Tuning an antibody Fv against a bacterial helix-turn-helix protein

The starting design is an antibody Fv that sits across a helix and the adjoining loop of its target, a bacterial helix-turn-helix conjugative transposon-like domain-containing protein. Every structure and binding outcome here is computed rather than measured.

Target sequence: MDKETAKKILEIMLTADGGCEFCVRELYLKFIKEFPEYAYLARKMYREEFNQELIIEELAKNHKRSRSCQ

Starting design: VH: EVQLVESGGDLVKPGGSLKLSCAASGFTFSKAIMSWVRQTPDKRLEWVATILFSGLVKYYPDTVKGRFTISRDNAKNTLYLQMSSLKSEDTAMYYCTRDAKVNGYFTNSFGYWGQGTSVTVSS VL: NIMMTQSPSSLAVSAGEKVTMNCKSSQSLLNSGIGKNYLAWYQQKPGQSPKLLIYWASSRDSGVPDRFTGSGSGTDFTLTISSVQTEDLAVYYCHQGLYIFSHTFGGGTKLEIK

The predicted pose of the binder on its target:
């Protein structure tokens, strides 16, 4: 997978469920797990959109079950 | 203040081509989802194209797919619509639109509209 | 493709009267992920561009007067103007954007003031 295709996928994910930060975080963490060579790109795009760092630890997984996506 | 100014509308013959431009200001252009929406002479509104942030992802209805190309230049804050193989049913006022993002959420609504540029396709 | 049907096509009322217009979609507009209906209303005054009034079926856009109320869910939606003003002379359009890759407008309702 080239960088242009990776960027397309990550941009599509930014619009998921209205672009809710917690929903996008889950998608980006799954993307990084499958394509670790693009982890930098995913973290950069997340930071640019949300002004937050993408945290890959188990604490971020627990946040994705919260009502803040709604 | 958000401003969208369309240009490039003209009278063209069927089968012809035309490129529309939209100059944007008052917001971070590269963070906006941009679209074209047209209004036909009978006053119906029709979505024409949507383009995401970097310009890599584009969406079209079947009515224009393969004939129209939406593009953007984020360095120039400009949205484009390249139209080809124009038909009489493409006659419309063409509006440049920006998303309506509220509290960090995309509503998929057209939050801001330019004044429009008129395209007439007639023999 | 999601079809949008508006009714009535036109109506005329006196200033101060209540107006109700309907919009019906061929499929539910509810996004279950965020619990919002992706239904919008636009106002187009004579000689002007459309202007967003209502998003998510019932949320007023900034600067929209309280007399404009959006309601409904799923497939049936209503725009109500509680006390029509002369400046409300316009065509009103509903619009669905359930998915970012597909958008449909209703045919419009023309409001005239007697």
């Amino acid at each position: 997978m080239d960088k242009e295709t990776a960027k397309k996928i990550l941009e599509i994910m930014l619009t998921a469920d209205g672009g809710c930060e917690f929903c996008v975080r889950e998608l980006y963490l799954k993307f990084i797990k499958e394509f670790p060579e693009y982890a930098y790109l995913a973290r950069k795009m997340y930071r640019e959109e949300f002004n937050q760092e993408l945290i890959i630890e188990e604490l971020a997984k627990n946040h994705k079950r919260s009502r803040s996506c709604q | 203040e958000v401003q969208l100014v369309e240009s490039g509308g003209d009278l063209v013959k069927p089968g012809g081509s035309l490129k529309l431009s939209c100059a944007a200001s008052g917001f971070t252009f590269s963070k906006a989802i941009m679209s074209w929406v047209r209004q036909t002479p009978d006053k119906r509104l029709e979505w024409v194209a949507t383009i995401l942030f970097s310009g890599l992802v584009k969406y079209y209805p079947d009515t224009v797919k393969g004939r129209f190309t939406i593009s953007r230049d984020n360095a120039k804050n400009t949205l484009y619509l390249q139209m080809s193989s124009l038909k009489s049913e493409d006659t419309a006022m063409y509006y440049c639109t920006r998303d309506a993002k509220v509290n960090g959420y995309f509503t998929n609504s057209f939050g801001y509209w330019g004044q429009g540029t008129s395209v007439t396709v007639s023999s | 493709n999601i079809m949008m049907t508006q009714s009535p096509s036109s109506l005329a009322v006196s200033a101060g009267e209540k107006v109700t217009m309907n919009c019906k979609s061929s499929q539910s507009l509810l996004n279950s992920g965020i619990g919002k209906n992706y239904l919008a209303w636009y106002q187009q005054k004579p000689g002007q561009s459309p202007k967003l009034l209502i998003y998510w079926a019932s949320s007023r856009d900034s600067g929209v007067p309280d007399r404009f109320t959006g309601s409904g869910s799923g497939t049936d939606f209503t725009l109500t103007i509680s006390s029509v003003q002369t400046e409300d002379l316009a065509v009103y359009y509903c619009h669905q954007g359930l998915y970012i890759f597909s958008h449909t407008f209703g045919g419009g309702t023309k409001l005239e003031i007697k």

Numbering is sequential along each chain. Antibody residues are marked VH or VL, and the rest belong to the target.

CDR-H2 covers the helix. VH Leu56 lies against Glu4, Lys7 and Lys8, VH Val57 against Lys8 and Ile12, and VH Phe53 against Glu11, Leu14 and Thr15. VH Ser54 hydrogen-bonds to Glu11, while VH Leu52 and VL Ile100 meet Thr15. At the target loop, VH Phe106 pairs backbones with Gly18, VH Tyr105 rests on Cys20 and VL Ile34 on Asp17. Nearby, VH Lys101 forms a salt bridge with Glu49, and VH Lys31 hydrogen-bonds to the Glu48 backbone. This design is the first incumbent, the best so far against which each mutant is compared.

The first mutant, VH Phe53His with VL Ile34Trp, computes as strongly negative for binding. It has no reliable docked position, so its contacts are unknown. Histidine puts a smaller, more polar ring beside Leu14, and tryptophan adds bulk near Asp17. Either could be responsible.

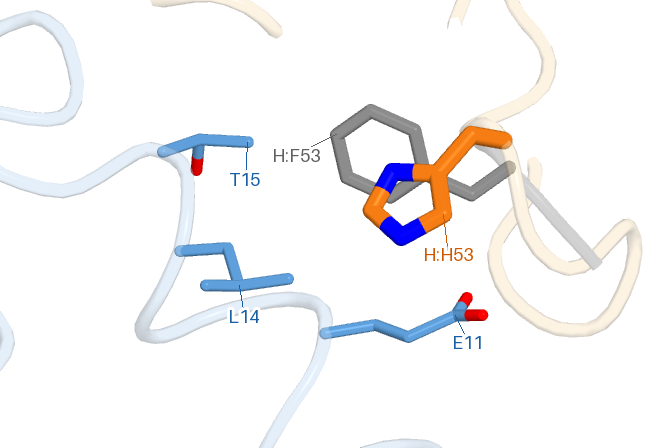
VH Phe53His overlaid on the earlier pose, with the old side chain gray, the new one orange, and target Glu11, Leu14 and Thr15 blue. Only one of the repeated predictions is pictured each time, with dashes for its possible hydrogen bonds; the discussion ignores those that don't recur across predictions.

Between the incumbent and VH Ile33His/Leu52Tyr/Leu56Asp with VL Ile34Tyr, the better predicted binder is the incumbent, by far. Again the complex cannot be placed with confidence. Aspartate would replace a hydrophobic contact with a negative charge near Glu4, and the larger rings might crowd Thr15 and Asp17, but these effects cannot be separated.

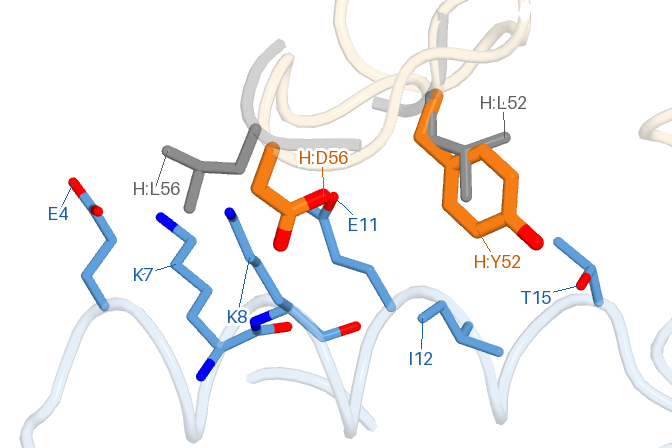
VH Leu52Tyr/Leu56Asp overlaid on the earlier pose, beside target Glu4, Lys7, Lys8, Glu11 and Thr15.

By the model's reckoning, VH Tyr105Met with VL Tyr38Phe is a stronger binder than the incumbent. The flexible methionine keeps the Cys20 contact and also reaches Cys69, a suitable pairing of nonpolar, sulfur-containing side chains. VL Phe38, lacking the hydroxyl, still grazes Gly18 but no longer Asp17. Around them, VL Asn31 gains a hydrogen bond to Asp17 and VL Ile34 meets Cys69, while VL Ile100 leaves Thr15. The benefit may come from this resettling around the loop. Both substitutions are carried forward.

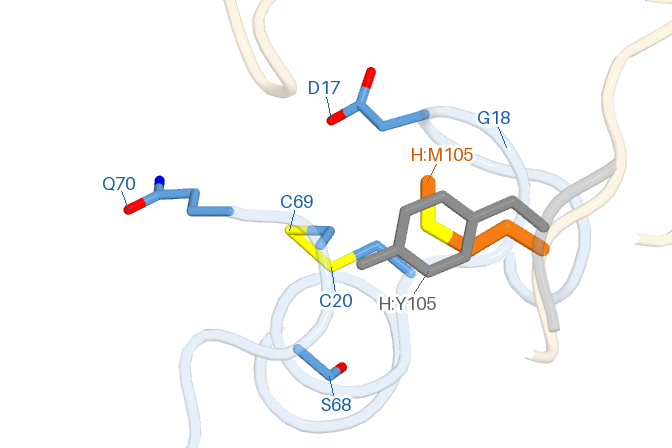
VH Tyr105Met with target Asp17, Gly18, Cys20 and Cys69.

Computed against the new incumbent, VH Leu52Ile/Leu56Phe is negative for binding. The isoleucine keeps Thr15 and adds Glu11, the phenylalanine covers Glu4, Lys7 and Lys8 as leucine does, and VL Ile100 returns to Thr15. These contacts do not explain the decline.

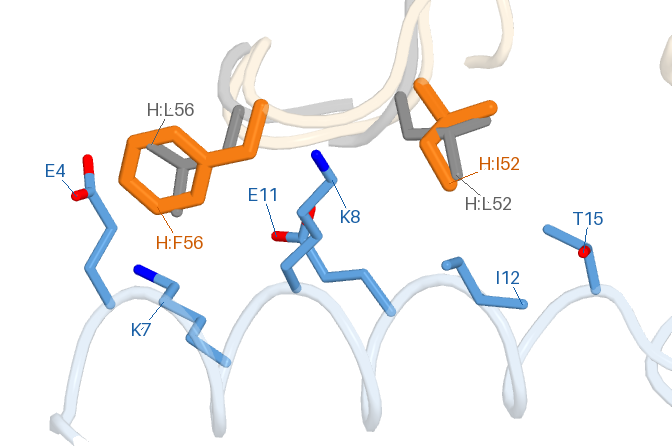
VH Leu52Ile/Leu56Phe with target Glu4, Lys7, Lys8, Glu11 and Thr15.

Of the incumbent and VH Asp99Ile with VL Gly33Ser, the better predicted binder is the mutant. Neither residue at VH 99 engages the target consistently, and VL 33 merely trades a faint touch on Gln70 for one on Asp17. Elsewhere, VH Leu52 now also lies against Glu11. The effect may be indirect, perhaps through the shape of CDR-H3. Both substitutions stay.

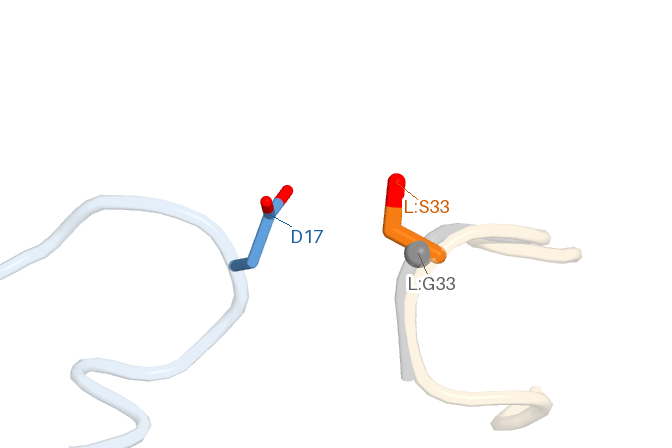
VL Gly33Ser beside target Asp17.

The model makes VH Phe53Leu with VL Ser33Asp a weaker binder than the incumbent. Where the aromatic ring covers Glu11, Leu14 and Thr15, leucine only skims Glu11, Leu14 and Glu49. The new aspartate presses against Asp17, bringing like charges together. Lost packing and repulsion are both plausible costs.

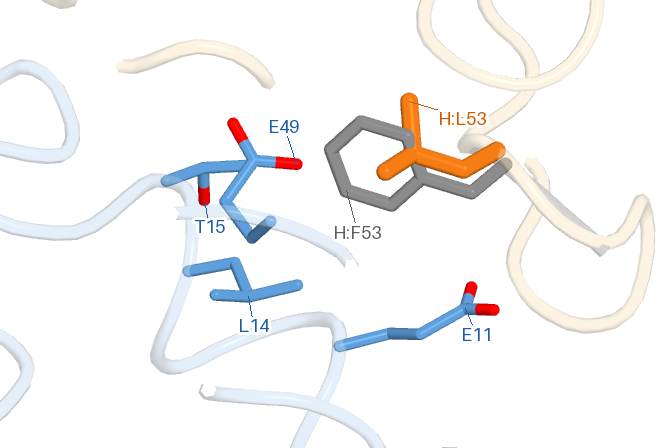
VH Phe53Leu with target Glu11, Leu14, Thr15 and Glu49.

VH Phe106Tyr with VL Ser33Asn/Tyr99His/Phe101Asp computes as positive for binding. The tyrosine preserves the backbone pairing and packing with Gly18, and its hydroxyl adds a hydrogen bond to Glu49. VL Asn33 settles against Asp17, hydrogen-bonds to it, and pairs backbones with Cys69. VL 99 and VL 101 have no lasting target contact before or after, and VH Phe53 loses Thr15. Neutral donors meeting carboxylates are the likeliest source of the gain, though no substitution is isolated. All four pass into the incumbent.

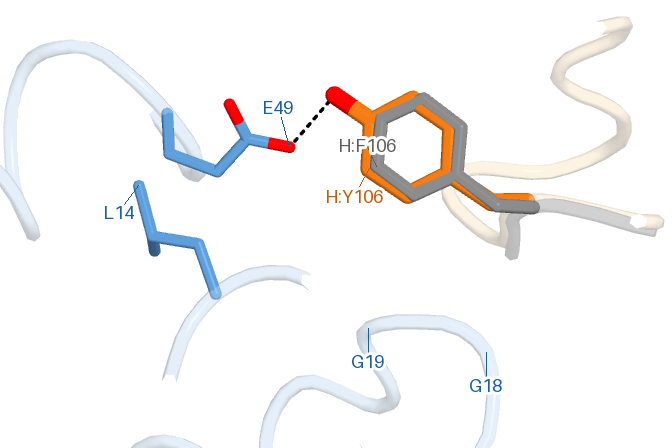
VH Phe106Tyr with target Leu14, Gly18, Gly19 and Glu49.

Between this incumbent and VH Tyr106Phe with VL Asn33Gly, the incumbent is expected to bind better. Phenylalanine holds Gly18 but cannot hydrogen-bond to Glu49. Glycine gives up the bonds to Asp17 and Cys69, only brushing Cys69 and Gln70. VH Phe53 regains Thr15, which does not compensate. Since the substitutions at VL 99 and VL 101 remain, this reversal supports the value of the tyrosine and asparagine as a pair.

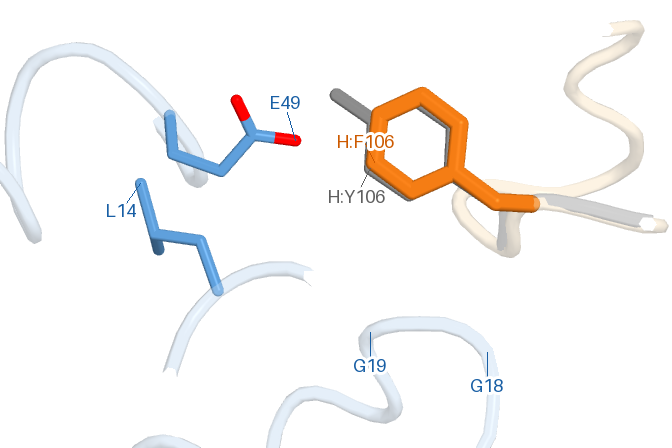
VH Tyr106Phe with target Leu14, Gly18, Gly19 and Glu49.

As modelled, VH Ile33Leu/Leu56Ile with VL Asn31Pro/Ile34Phe is a much weaker binder than the incumbent. Proline has no donor to replace the asparagine's bond to Asp17, and VH Ile56 keeps Lys8 but loses Glu4 and Lys7. VH Leu33 stays marginal at Thr15, while VL Phe34 adds Gly18. The VH Tyr106 bond to Glu49 and the VL Asn33 packing against Asp17 also disappear, so the damage seems spread across the interface.

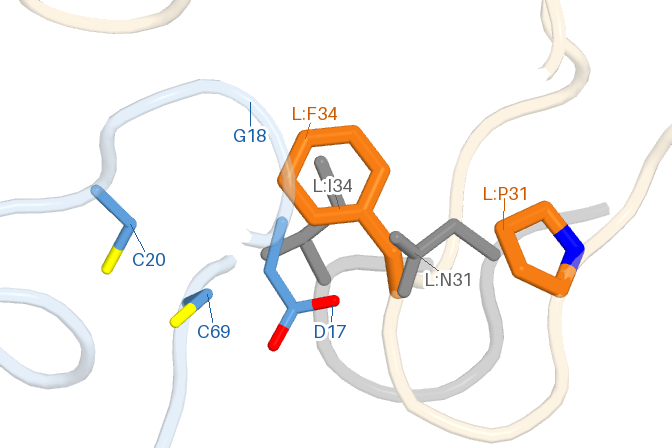
VL Asn31Pro/Ile34Phe with target Asp17, Gly18, Cys20 and Cys69.

The computed effect of VH Lys31Arg/Met105Tyr/Tyr106Arg/Asn108Gly on binding is negative. VH Lys31 by now hardly reaches Glu48, whereas arginine forms a salt bridge with it. VH Tyr105 keeps Cys20 and bonds to the Cys69 backbone. VH Arg106 bridges to Glu49 and retains the backbone bond to Gly18, but loses the packing there. VH 108 makes no stable contact either way. Exposed salt bridges often repay little of the cost of shedding water, which may be why the new ones do not yield a net gain.

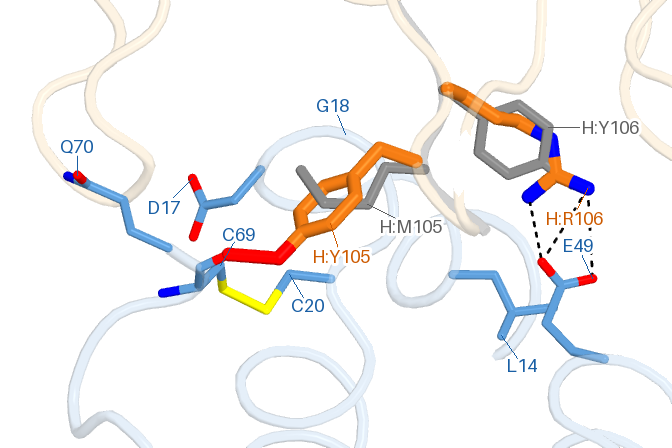
VH Met105Tyr/Tyr106Arg with target Gly18, Cys20, Glu49 and Cys69.

Of the incumbent and VH Leu56Ile with VL Phe38Gln, the incumbent is much the better predicted binder. Isoleucine, branched closer to the backbone, holds Lys7 and Lys8 but misses Glu4. Glutamine loses the ring's light touch on Gly18. VH Tyr106 loses its bond to Glu49, although VH Phe53 gains Thr15 and VH Met105 gains Cys69. The VL ring may support the neighboring loops, but either substitution could account for the drop.

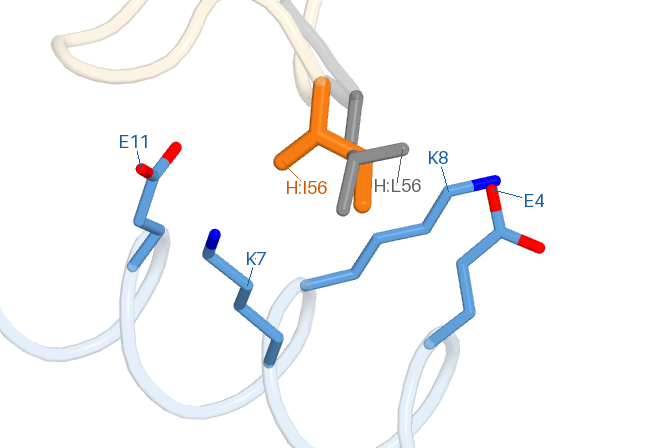
VH Leu56Ile with target Glu4, Lys7, Lys8 and Glu11.

By the model's reckoning, VH Tyr106Pro with VL Ile34Val binds far more weakly than the incumbent. No dependable arrangement of the complex emerges. Proline lacks the backbone NH that pairing with Gly18 may require and has no hydroxyl for Glu49. Valine offers less surface to Asp17 and Cys69, which could add to the loss.

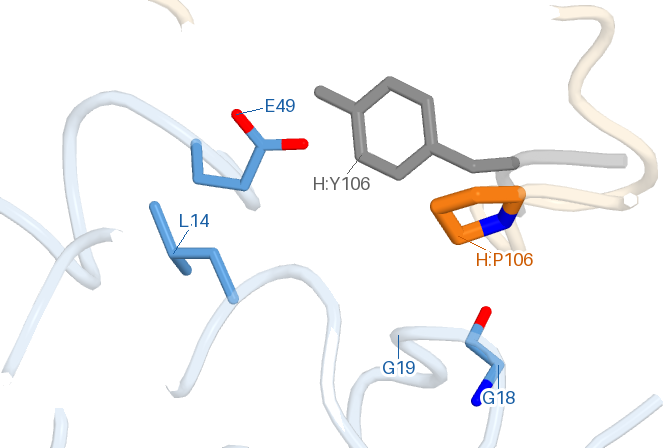
VH Tyr106Pro with target Leu14, Gly18, Gly19 and Glu49.

VH Gly104Asp with VL Asn33Glu computes as strongly negative for binding, and its placement is also uncertain. The glycine lies just within reach of Gly19, where a side chain may not fit. Glutamate replaces a donor to Asp17 with a like charge, echoing the earlier aspartate at VL 33.

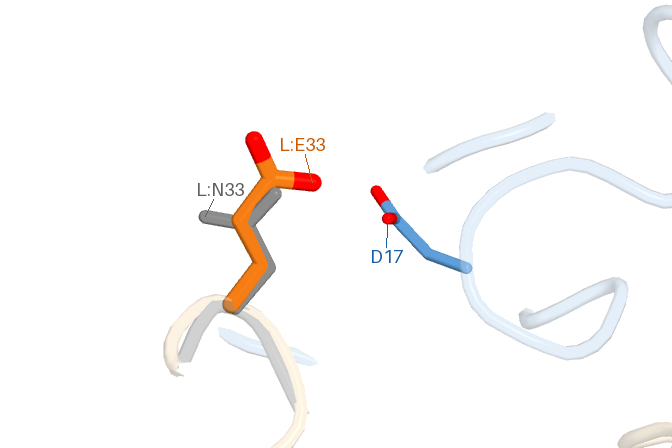
VL Asn33Glu overlaid on the earlier pose, beside target Asp17.

Between the incumbent and VH Tyr59Leu with VL Asn31Pro, the prediction heavily favors the incumbent. Leucine loses the tyrosine's glancing contact with Ile12, and proline again removes the hydrogen bond to Asp17. VL Asn33 no longer rests against Asp17, nor VL Ile34 against Cys69, though VH Met105 picks up Cys69. Both mutants with this proline loosen CDR-L1 contacts, suggesting that it distorts the loop, but neither tests it alone.

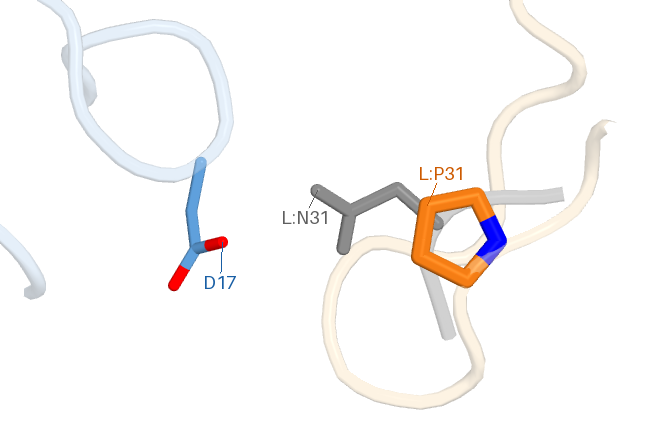
VL Asn31Pro beside target Asp17.

The model rates VH Phe53Leu/Tyr106Asn a weaker binder than the incumbent. Leucine gives up the packing against Glu11 and Leu14, only grazing Glu11 and Glu49. Asparagine keeps the Gly18 interactions but makes no bond to Glu49. Both side chains appear too short for the jobs the rings do.

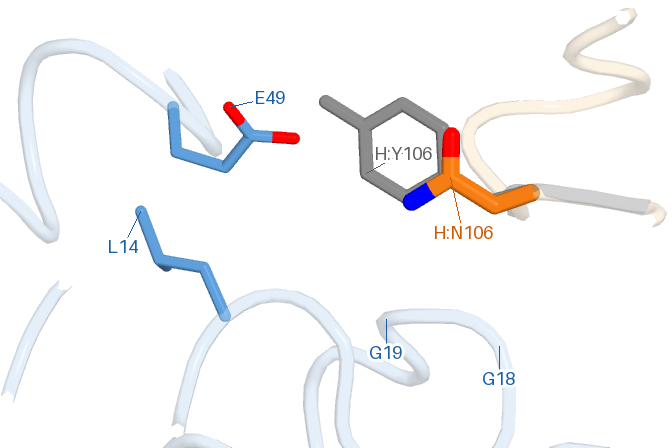
VH Tyr106Asn with target Leu14, Gly18, Gly19 and Glu49.

Of the incumbent and VH Ser54Gly/Val57Ile, the incumbent is the better predicted binder by a wide margin. Glycine keeps the backbone hydrogen bond to Glu11 but loses the one from the serine hydroxyl. Isoleucine meets Lys8 and Ile12 as valine does, while VH Leu56 slips off Lys7 and VH Phe53 regains Thr15. The missing hydroxyl is a likely cost, though added flexibility or bulk may also shift CDR-H2.

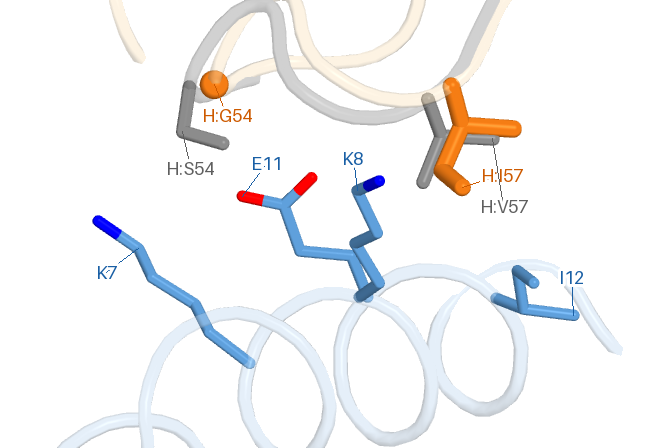
VH Ser54Gly/Val57Ile with target Lys7, Lys8, Glu11 and Ile12.

The best design overall carries VH Asp99Ile/Tyr105Met/Phe106Tyr and VL Gly33Asn/Tyr38Phe/Tyr99His/Phe101Asp. Its interface is modelled with confidence, and it is predicted to bind far better than the start.

Final design: VH: EVQLVESGGDLVKPGGSLKLSCAASGFTFSKAIMSWVRQTPDKRLEWVATILFSGLVKYYPDTVKGRFTISRDNAKNTLYLQMSSLKSEDTAMYYCTRIAKVNGMYTNSFGYWGQGTSVTVSS VL: NIMMTQSPSSLAVSAGEKVTMNCKSSQSLLNSNIGKNFLAWYQQKPGQSPKLLIYWASSRDSGVPDRFTGSGSGTDFTLTISSVQTEDLAVYYCHQGLHIDSHTFGGGTKLEIK

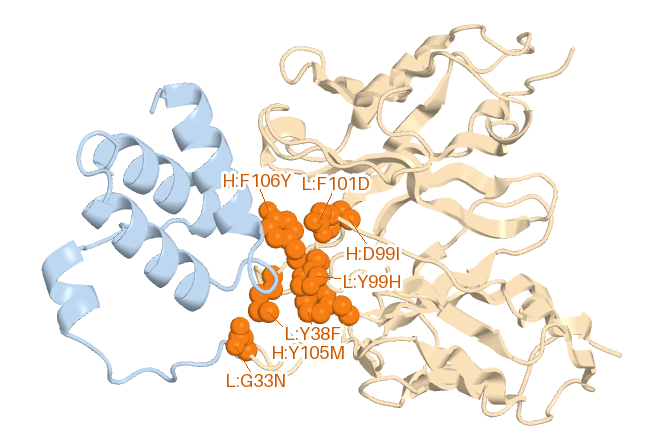
The final complex, with the target pale blue, the binder pale orange, and side chains that differ from the start as orange spheres.

Along the target helix, the predictions favor the original CDR-H2: an aromatic ring at VH 53 against Glu11 and Leu14, a small hydroxyl at VH 54 for Glu11, and aliphatic packing from VH Leu52, VH Leu56 and VH Val57. Around the target loop, they favor neutral hydrogen-bond donors, with asparagines at VL 31 and VL 33 for Asp17, and a tyrosine at VH 106 that pairs with Gly18 and joins VH Lys101 at Glu49. Nonpolar VH Met105 and VL Ile34 cover the cysteines, with VL Phe38 nearby, and VL Ile100 rests on Thr15.

The predictions disfavor acidic side chains facing Asp17, proline at VL 31 or VH 106, smaller residues at VH 53 or VH 54, and the replacements tried for VH Leu56. Because every mutant combines substitutions, these preferences for single positions remain inferences.